Side-chain swaps in a minibinder against the repressor HrcA

The target was a protein from Parcubacteria annotated as containing a C-terminal domain of HrcA, the heat-inducible transcription repressor, and the sequence used may be only one domain of it. The site comprised two helical stretches and the loop following each, offering a mix of hydrophobic side chains, charged groups and exposed backbone.

Target sequence: MLIIKMETRQQEILNLVIKEYSETAEPVGSQILVEKYKLDISPAPVRMEMVELSEGGYLNQPYTSAGRVPTDKAYRFFVDQLPPGQSFRQ

Starting minibinder, 66 residues: EEESAEEIMRKIEKAAAENPGNKRVEKLLELANIAYKIYKKSGGKNSSRSLKILQKILELLEEVLQ

Here is the predicted structure of the unmutated complex.
Amino acid sequence: MLIIKMETRQQEILNLVIKEYSETAEPVGSQILVEKYKLDISPAPVRMEMVELSEGGYLNQPYTSAGRVPTDKAYRFFVDQLPPGQSFRQ
Amino acid sequence: EEESAEEIMRKIEKAAAENPGNKRVEKLLELANIAYKIYKKSGGKNSSRSLKILQKILELLEEVLQ
């Protein structure tokens, strides 16, 4: 039952970063995720998870003190969590 | 020098129409529609960033459909 996958909280945060970046085109900070999406955790743990996601290659910080932007790896992981398409045989 | 946002959207929409029920393609189209809305409303830096988002979505869509 233990398969290699990102923690549920990290998955939620990554999905929200993708959504927020698509909606604003601005690098995403932990504060806005907590406030806008009404997360039940404080910004500090969220920021720590975002640092871990960056270290894993899922997020990038375009410059010092900037928020985070999703990488190609993030979008691929996001898609891979969904079932493959239903290509009917034929 | 790159494809326009409108051309990118047409390619994404075509891929979705050709692959009904593909949840990966459906989600990518959803993201593209959001980014395109911001592209049309925005100017300057945000337009450019939204176009890059669309380009990434198209690249991933093409990879998913290989």

All structures and outcomes here were computed predictions, and none was tested by experiment. Each mutant was made from the best design so far, called the parent, and compared with it. Swaps always refer to the binder.

The first mutant was I34L, in helix 2, where the isoleucine rested against target S22 and E23. The modelled interaction became far stronger, and this mutant became the parent. Leucine touched the same residues, but binder A35 gained a backbone-to-backbone hydrogen bond with target S22 and binder I38 reached target T24, while binder L60 lost target V79. Moving the side-chain branch away from the backbone may have let helix 2 settle closer to the target.

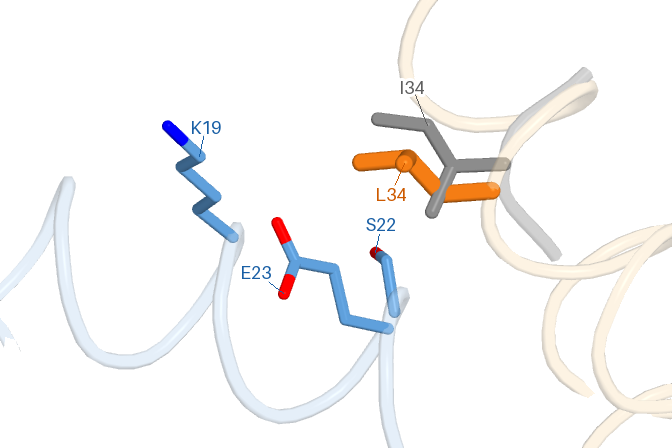
I34L beside target K19, S22 and E23, with the old side chain in gray, the new one in orange and target residues in blue. These views use one predicted model apiece and draw its polar contacts as dashes; the text counts only contacts that most of the models share.

L61V shortened a helix 3 leucine that had no steady contact with the target. The predicted interaction was essentially unchanged, and the parent was kept. Valine made no steady contact either, which probably explains the indifference.

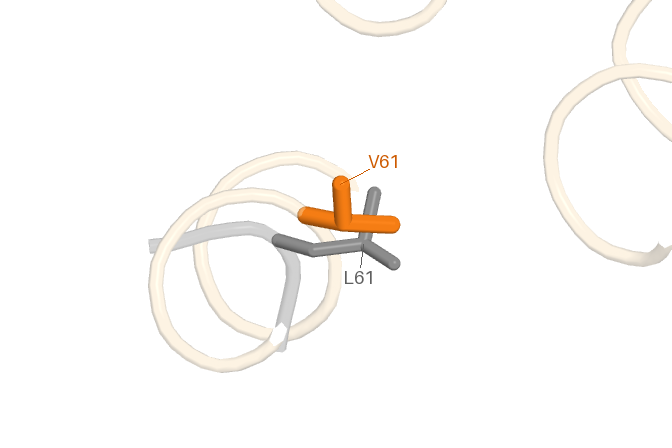
L61V, with no target residue near enough to be drawn.

In L60F, an aromatic ring replaced the helix 3 leucine that lay against target Y75. The modelled interaction weakened. Phenylalanine touched both Y75 and R76 of the target, but binder I38 lost its contact with target T24. The larger ring may have shifted the binder at the expense of packing elsewhere.

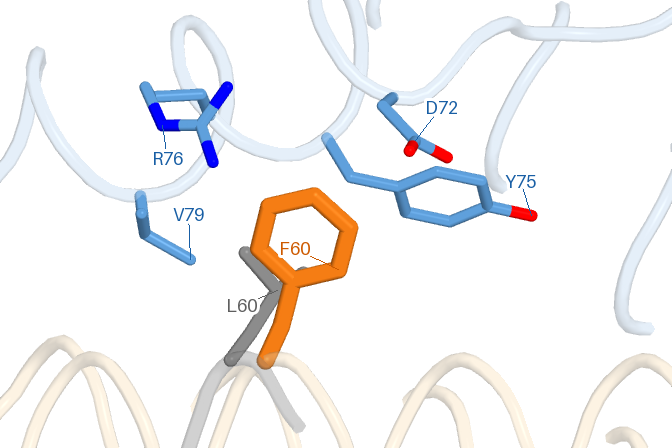
L60F with target D72, Y75, R76 and V79.

L31E put a carboxylate in helix 2, where leucine packed against target I18 and F78. This made the predicted interaction much weaker. Glutamate formed a hydrogen bond to target S22 and still met F78, but no longer I18. A charged group is costly to withdraw from water, and the new bond probably could not repay both that cost and the lost hydrophobic packing.

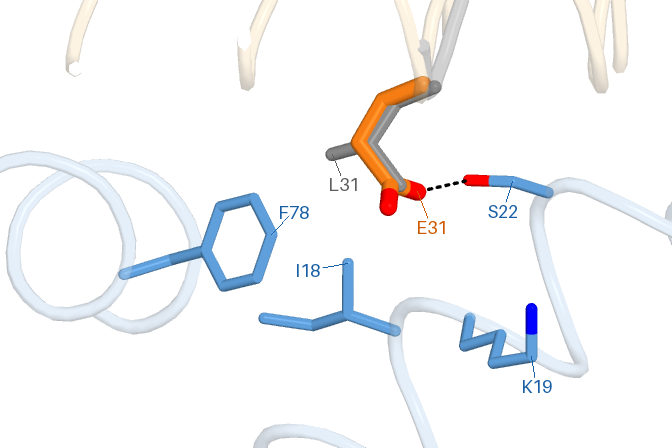
L31E with target I18, K19, S22 and F78.

Farther along helix 2, I38R replaced an isoleucine that touched target E23 and T24. The modelled interaction grew stronger, and the swap was carried forward alongside I34L. Arginine preserved that packing and added a hydrogen bond to the backbone of E23, although binder K56 stopped packing against target D72. Backbone carbonyls are often exposed where a helix ends, so a long hydrogen-bond donor plausibly suited this spot.

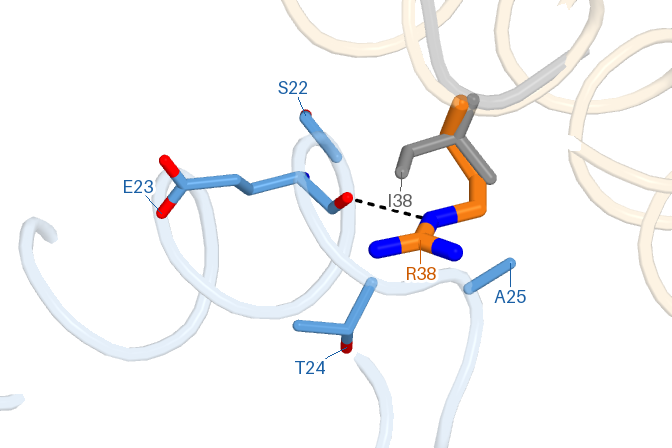
I38R with target S22, E23, T24 and A25.

L28V trimmed the helix 2 leucine that sat against target V79. The result was a weaker predicted interaction. Valine hardly reached V79, binder A35 lost its hydrogen bond to target S22, and binder K23 moved from target P83 to L82. New salt bridges, from binder R24 to target D80 and binder E30 to target K19, did not make up the difference. Leucine's reach seems to have helped seat the helix.

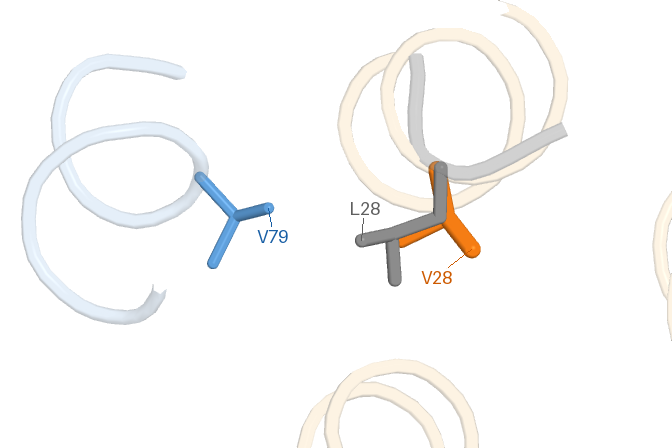
L28V with target V79.

R24E+L31N+A35I changed three positions in helix 2. In the parent, R24 hydrogen-bonded to the backbone of target V79 and L82 and packed against these, P83 and P84; L31 touched target I18 and F78; and A35 shared a backbone hydrogen bond with target S22. The modelled interaction was far weaker. The binder could no longer be placed reliably, so no new contacts could be read. Charge reversal, lost hydrophobic surface and crowding were all plausible causes, but could not be separated.

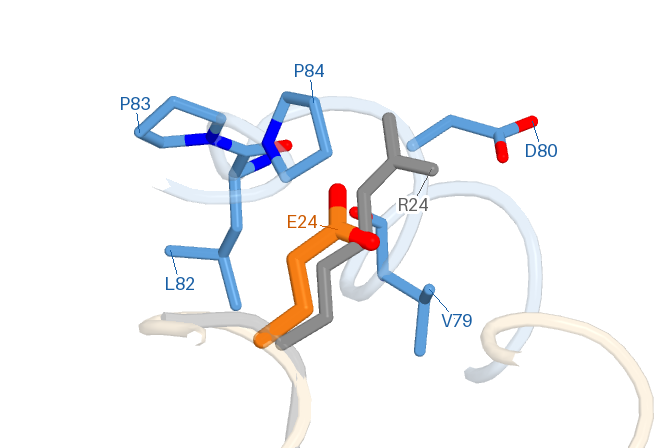
R24E, with the mutant laid onto the parent's pose, beside target V79, D80, L82, P83 and P84.

K56Y exchanged a helix 3 lysine that formed a salt bridge with target D72 and lay against Y75. The interaction weakened in the model. Tyrosine packed against D72, without the charge pairing or the Y75 contact. Elsewhere, binder R24 gained a hydrogen bond to the backbone of target D80, and binder L31 and N46 reached target Y75 and A25, respectively. Lysine probably fitted better because it offered both a charge for the aspartate and an aliphatic stem for the ring.

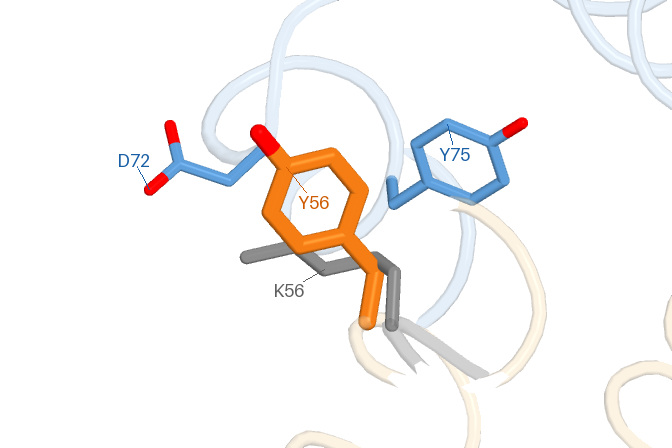
K56Y with target D72 and Y75.

E59L removed a charge from helix 3, at a position without any lasting target contact. Predicted binding stayed about level, and the swap was not kept. Leucine also failed to engage the target, so its hydrophobic surface presumably went unused.

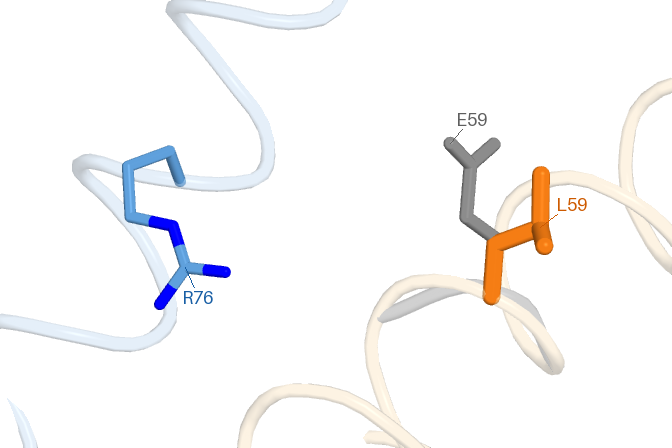
E59L with target R76.

E63I replaced the helix 3 glutamate that formed a salt bridge with target R76. There was no appreciable change in the strength of the modelled interaction, and the parent stood. Isoleucine only grazed R76. Binder R38 moved its hydrogen bond from the backbone of target E23 to that of T24, and binder N46 lost a hydrogen bond to target E26. The salt bridge may have been worth little, as is common when water competes for the charges.

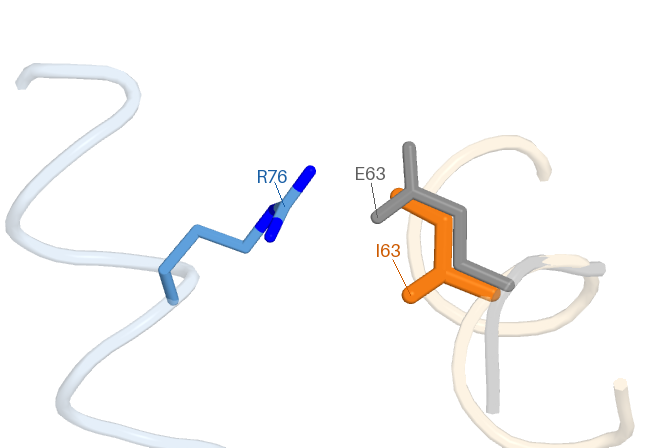
E63I with target R76.

Near the end of helix 3, V64W enlarged a valine that just brushed target V79. The predicted interaction came out weaker. Tryptophan reached target P84, binder N22 hydrogen-bonded to that proline's backbone, and binder L60 met target R76, but binder R38 stopped packing against target E23. As with L60F, added bulk on helix 3 may have disturbed the fit around binder position 38.

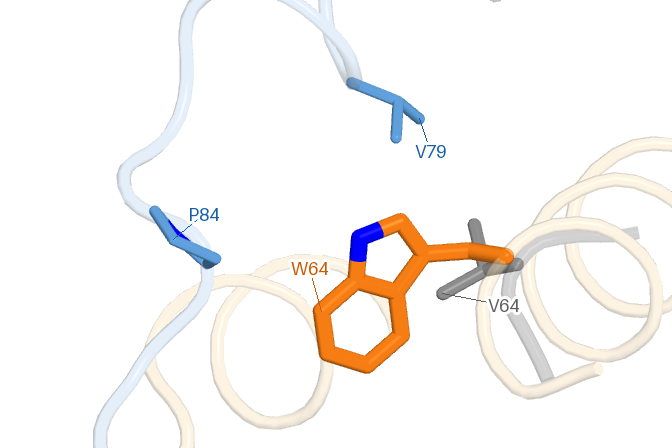
V64W with target V79 and P84.

K27A+L29F+I57L combined two swaps in helix 2 with one in helix 3. K27 had packed against target F78 and L82, whereas L29 and I57 had no steady target contact. The modelled interaction strengthened, and all three swaps passed into the parent. A27 retained only F78, F29 made no steady contact, and L57 now lay against target Y75. Binder L31 and L34 both gained contact with target K19. The new packing on Y75 and a closer approach allowed by alanine were possible explanations, but no swap was tested alone.

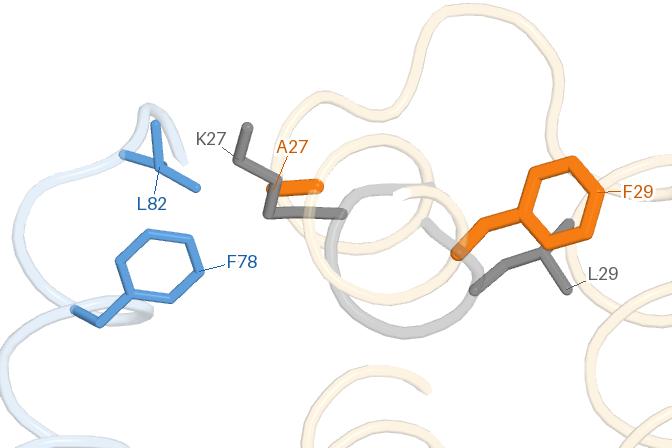
K27A and L29F with target F78 and L82.

In K23V+E26Q+S47A, only the helix 2 lysine had a steady target partner, P83; binder E26 in helix 2 and S47 in helix 3 had none. The mutant roughly matched the parent in predicted strength and was set aside. Valine touched target L82 as well as P83, while the other two positions stayed out of contact. Lysine's charge did not appear essential at position 23, at least in this combination.

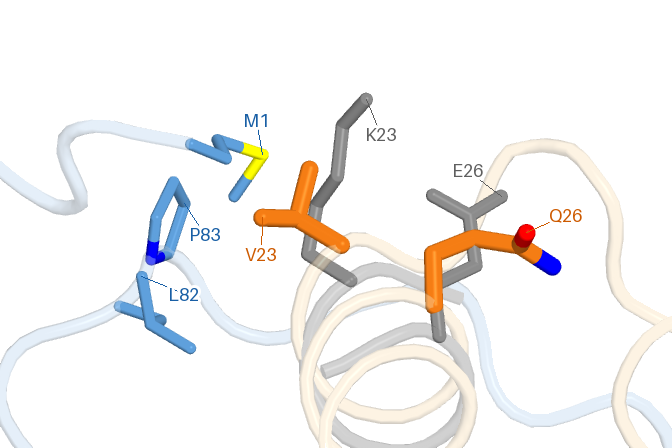
K23V and E26Q with target M1, L82 and P83.

S4T added a methyl group to a loop residue near the binder's N terminus that did not engage the target. The modelled interaction held steady, and the parent was retained. Threonine likewise found no partner, as expected away from the interface.

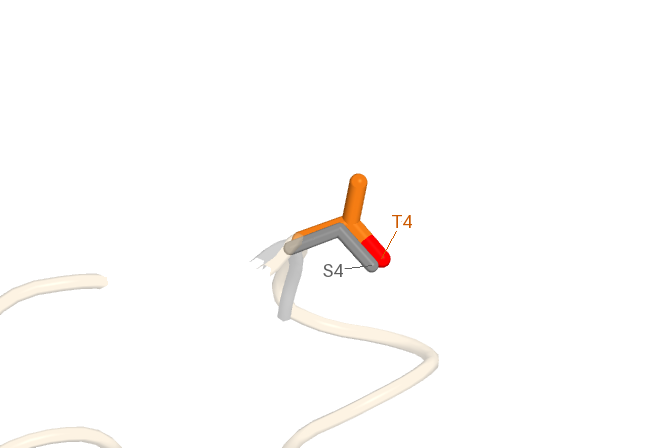
S4T, with no target residue close enough to be shown.

G21Q+R24I+L34H altered a loop glycine that skimmed target Q86 and two helix 2 residues. In this parent, R24 hydrogen-bonded to the backbone of target V79, L82 and P83 and packed against these and P84, while L34 touched target K19, S22 and E23. Together the swaps weakened the predicted interaction. Glutamine still only skimmed Q86. Isoleucine kept packing against V79, L82 and P84, but its side chain could not donate hydrogen bonds. Histidine lost K19, as did binder L31. Either the missing bonds or the reduced packing could have been responsible.

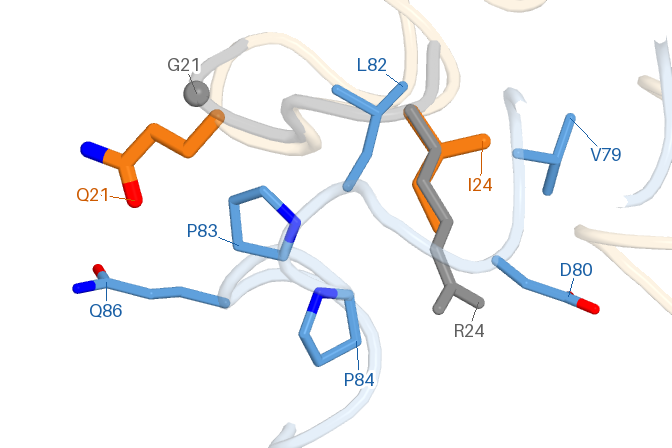
R24I and G21Q with target V79, D80, L82, P83, P84 and Q86.

R49V removed a helix 3 arginine that packed against target A25, hydrogen-bonded to its backbone and formed a salt bridge with target E26. The modelled interaction was about as strong as before, and arginine stayed in the parent. Valine gave up the polar contacts and packed against target Y21 and A25. The new hydrophobic contact may have offset the loss, or the polar contacts may have contributed little.

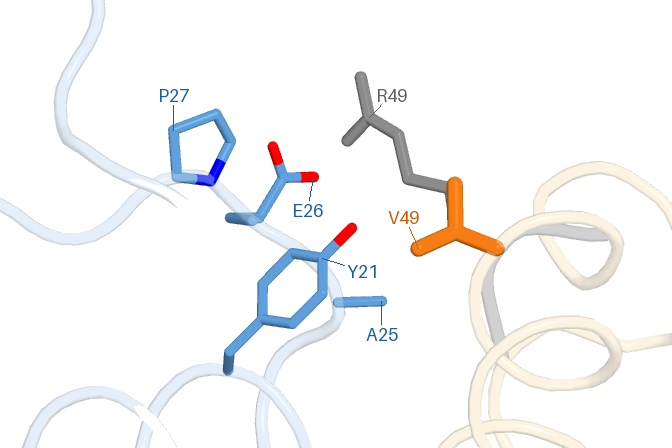
R49V with target Y21, A25, E26 and P27.

A27L+L34K+I53L involved both contacting helices. In helix 2, A27 touched target F78 and L34 touched target K19, S22 and E23; in helix 3, I53 lay against target Y21, S22 and A25. A weaker predicted interaction followed. L27 extended to target V79 and L82, K34 formed a salt bridge with E23 but lost K19, and L53 exchanged Y21 and A25 for target Y75. Binder L31 lost target S22, while binder K56 regained packing on target D72. The added contacts apparently did not compensate for the disturbed packing, though no single swap could be blamed.

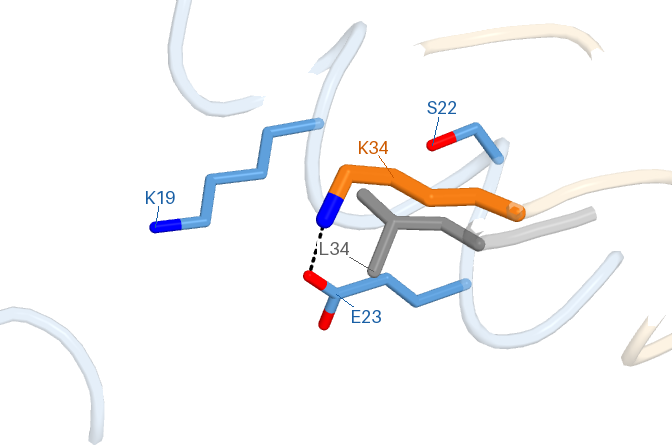
L34K with target K19, S22 and E23.

N22Q+R24M+L34Y changed the loop asparagine lying against target G85, the arginine bonded to the backbone of target V79, L82 and P83, and the leucine touching target K19, S22 and E23. The modelled interaction weakened sharply. Glutamine left G85 and made only glancing contact with target Q86 and F88. Methionine packed against target V79, L82 and P84 without arginine's hydrogen bonds, and tyrosine kept leucine's partners. Loss of those bonds was a likely contributor, but the loop change and the bulky ring could also have mattered.

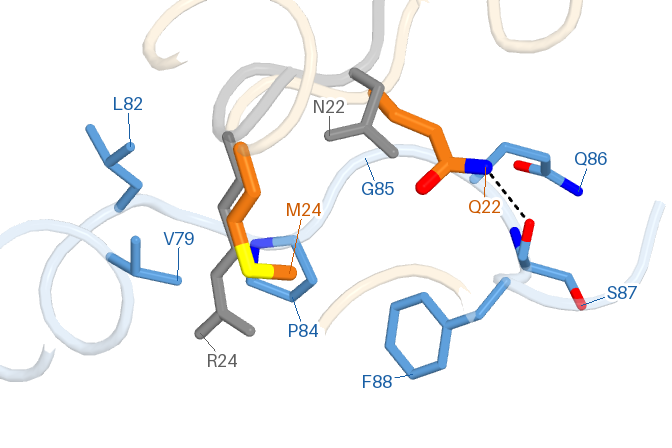
R24M and N22Q with target V79, L82, P84, G85, Q86, S87 and F88.

N46F replaced a helix 3 asparagine that hydrogen-bonded to target E26. Predicted strength was much the same, so the swap was not adopted. Phenylalanine made no lasting target contact, suggesting that the hydrogen bond had been dispensable.

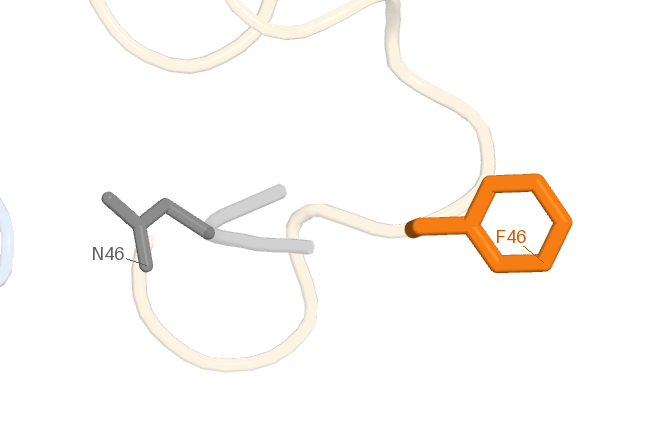
N46F, with the parent laid onto the mutant's pose and no target residue near enough to be drawn.

The best design overall was therefore K27A+L29F+I34L+I38R+I57L. Its modelled interaction was far stronger than that of the starting binder, and its interface was predicted with confidence.

Final sequence: EEESAEEIMRKIEKAAAENPGNKRVEALFELANLAYKRYKKSGGKNSSRSLKILQKLLELLEEVLQ

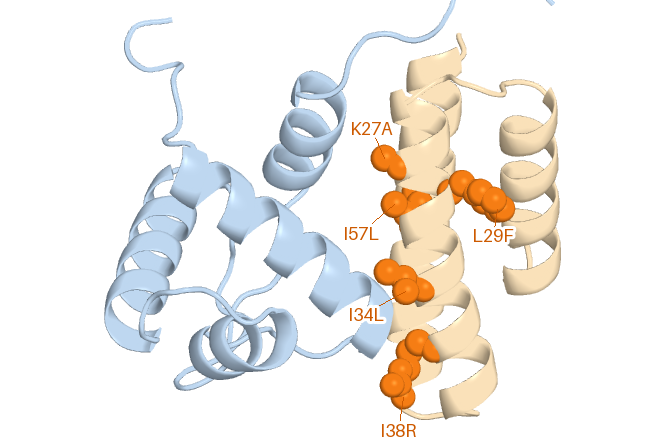
The whole final complex, with the target in pale blue, the binder in pale orange and the side chains that differ from the start as orange spheres.

Against this target, the predictions favor a row of leucines on binder helix 2: L28 against target V79, L31 against target I18 and F78, and L34 against target K19, S22 and E23. They favor a hydrogen-bonding arginine at each end of that row, R24 for the target backbone at V79, L82 and P83, and R38 for the backbone at E23, although R24 was only ever replaced alongside other swaps. On helix 3, they favor K56 paired with target D72 and leucine at position 60 beside target Y75. A27, F29 and L57 are supported only as a group, while A35 and I53 are reasonable to keep but were never tested alone.

The predictions disfavor a shorter side chain at binder position 28, a negative charge at 31, and aromatic bulk at 56, 60 or 64, even when such swaps add contacts. The polar contacts from binder positions 46, 49 and 63 to target E26 and R76 could each be given up singly at little predicted cost, leaving room for variation around the central packing.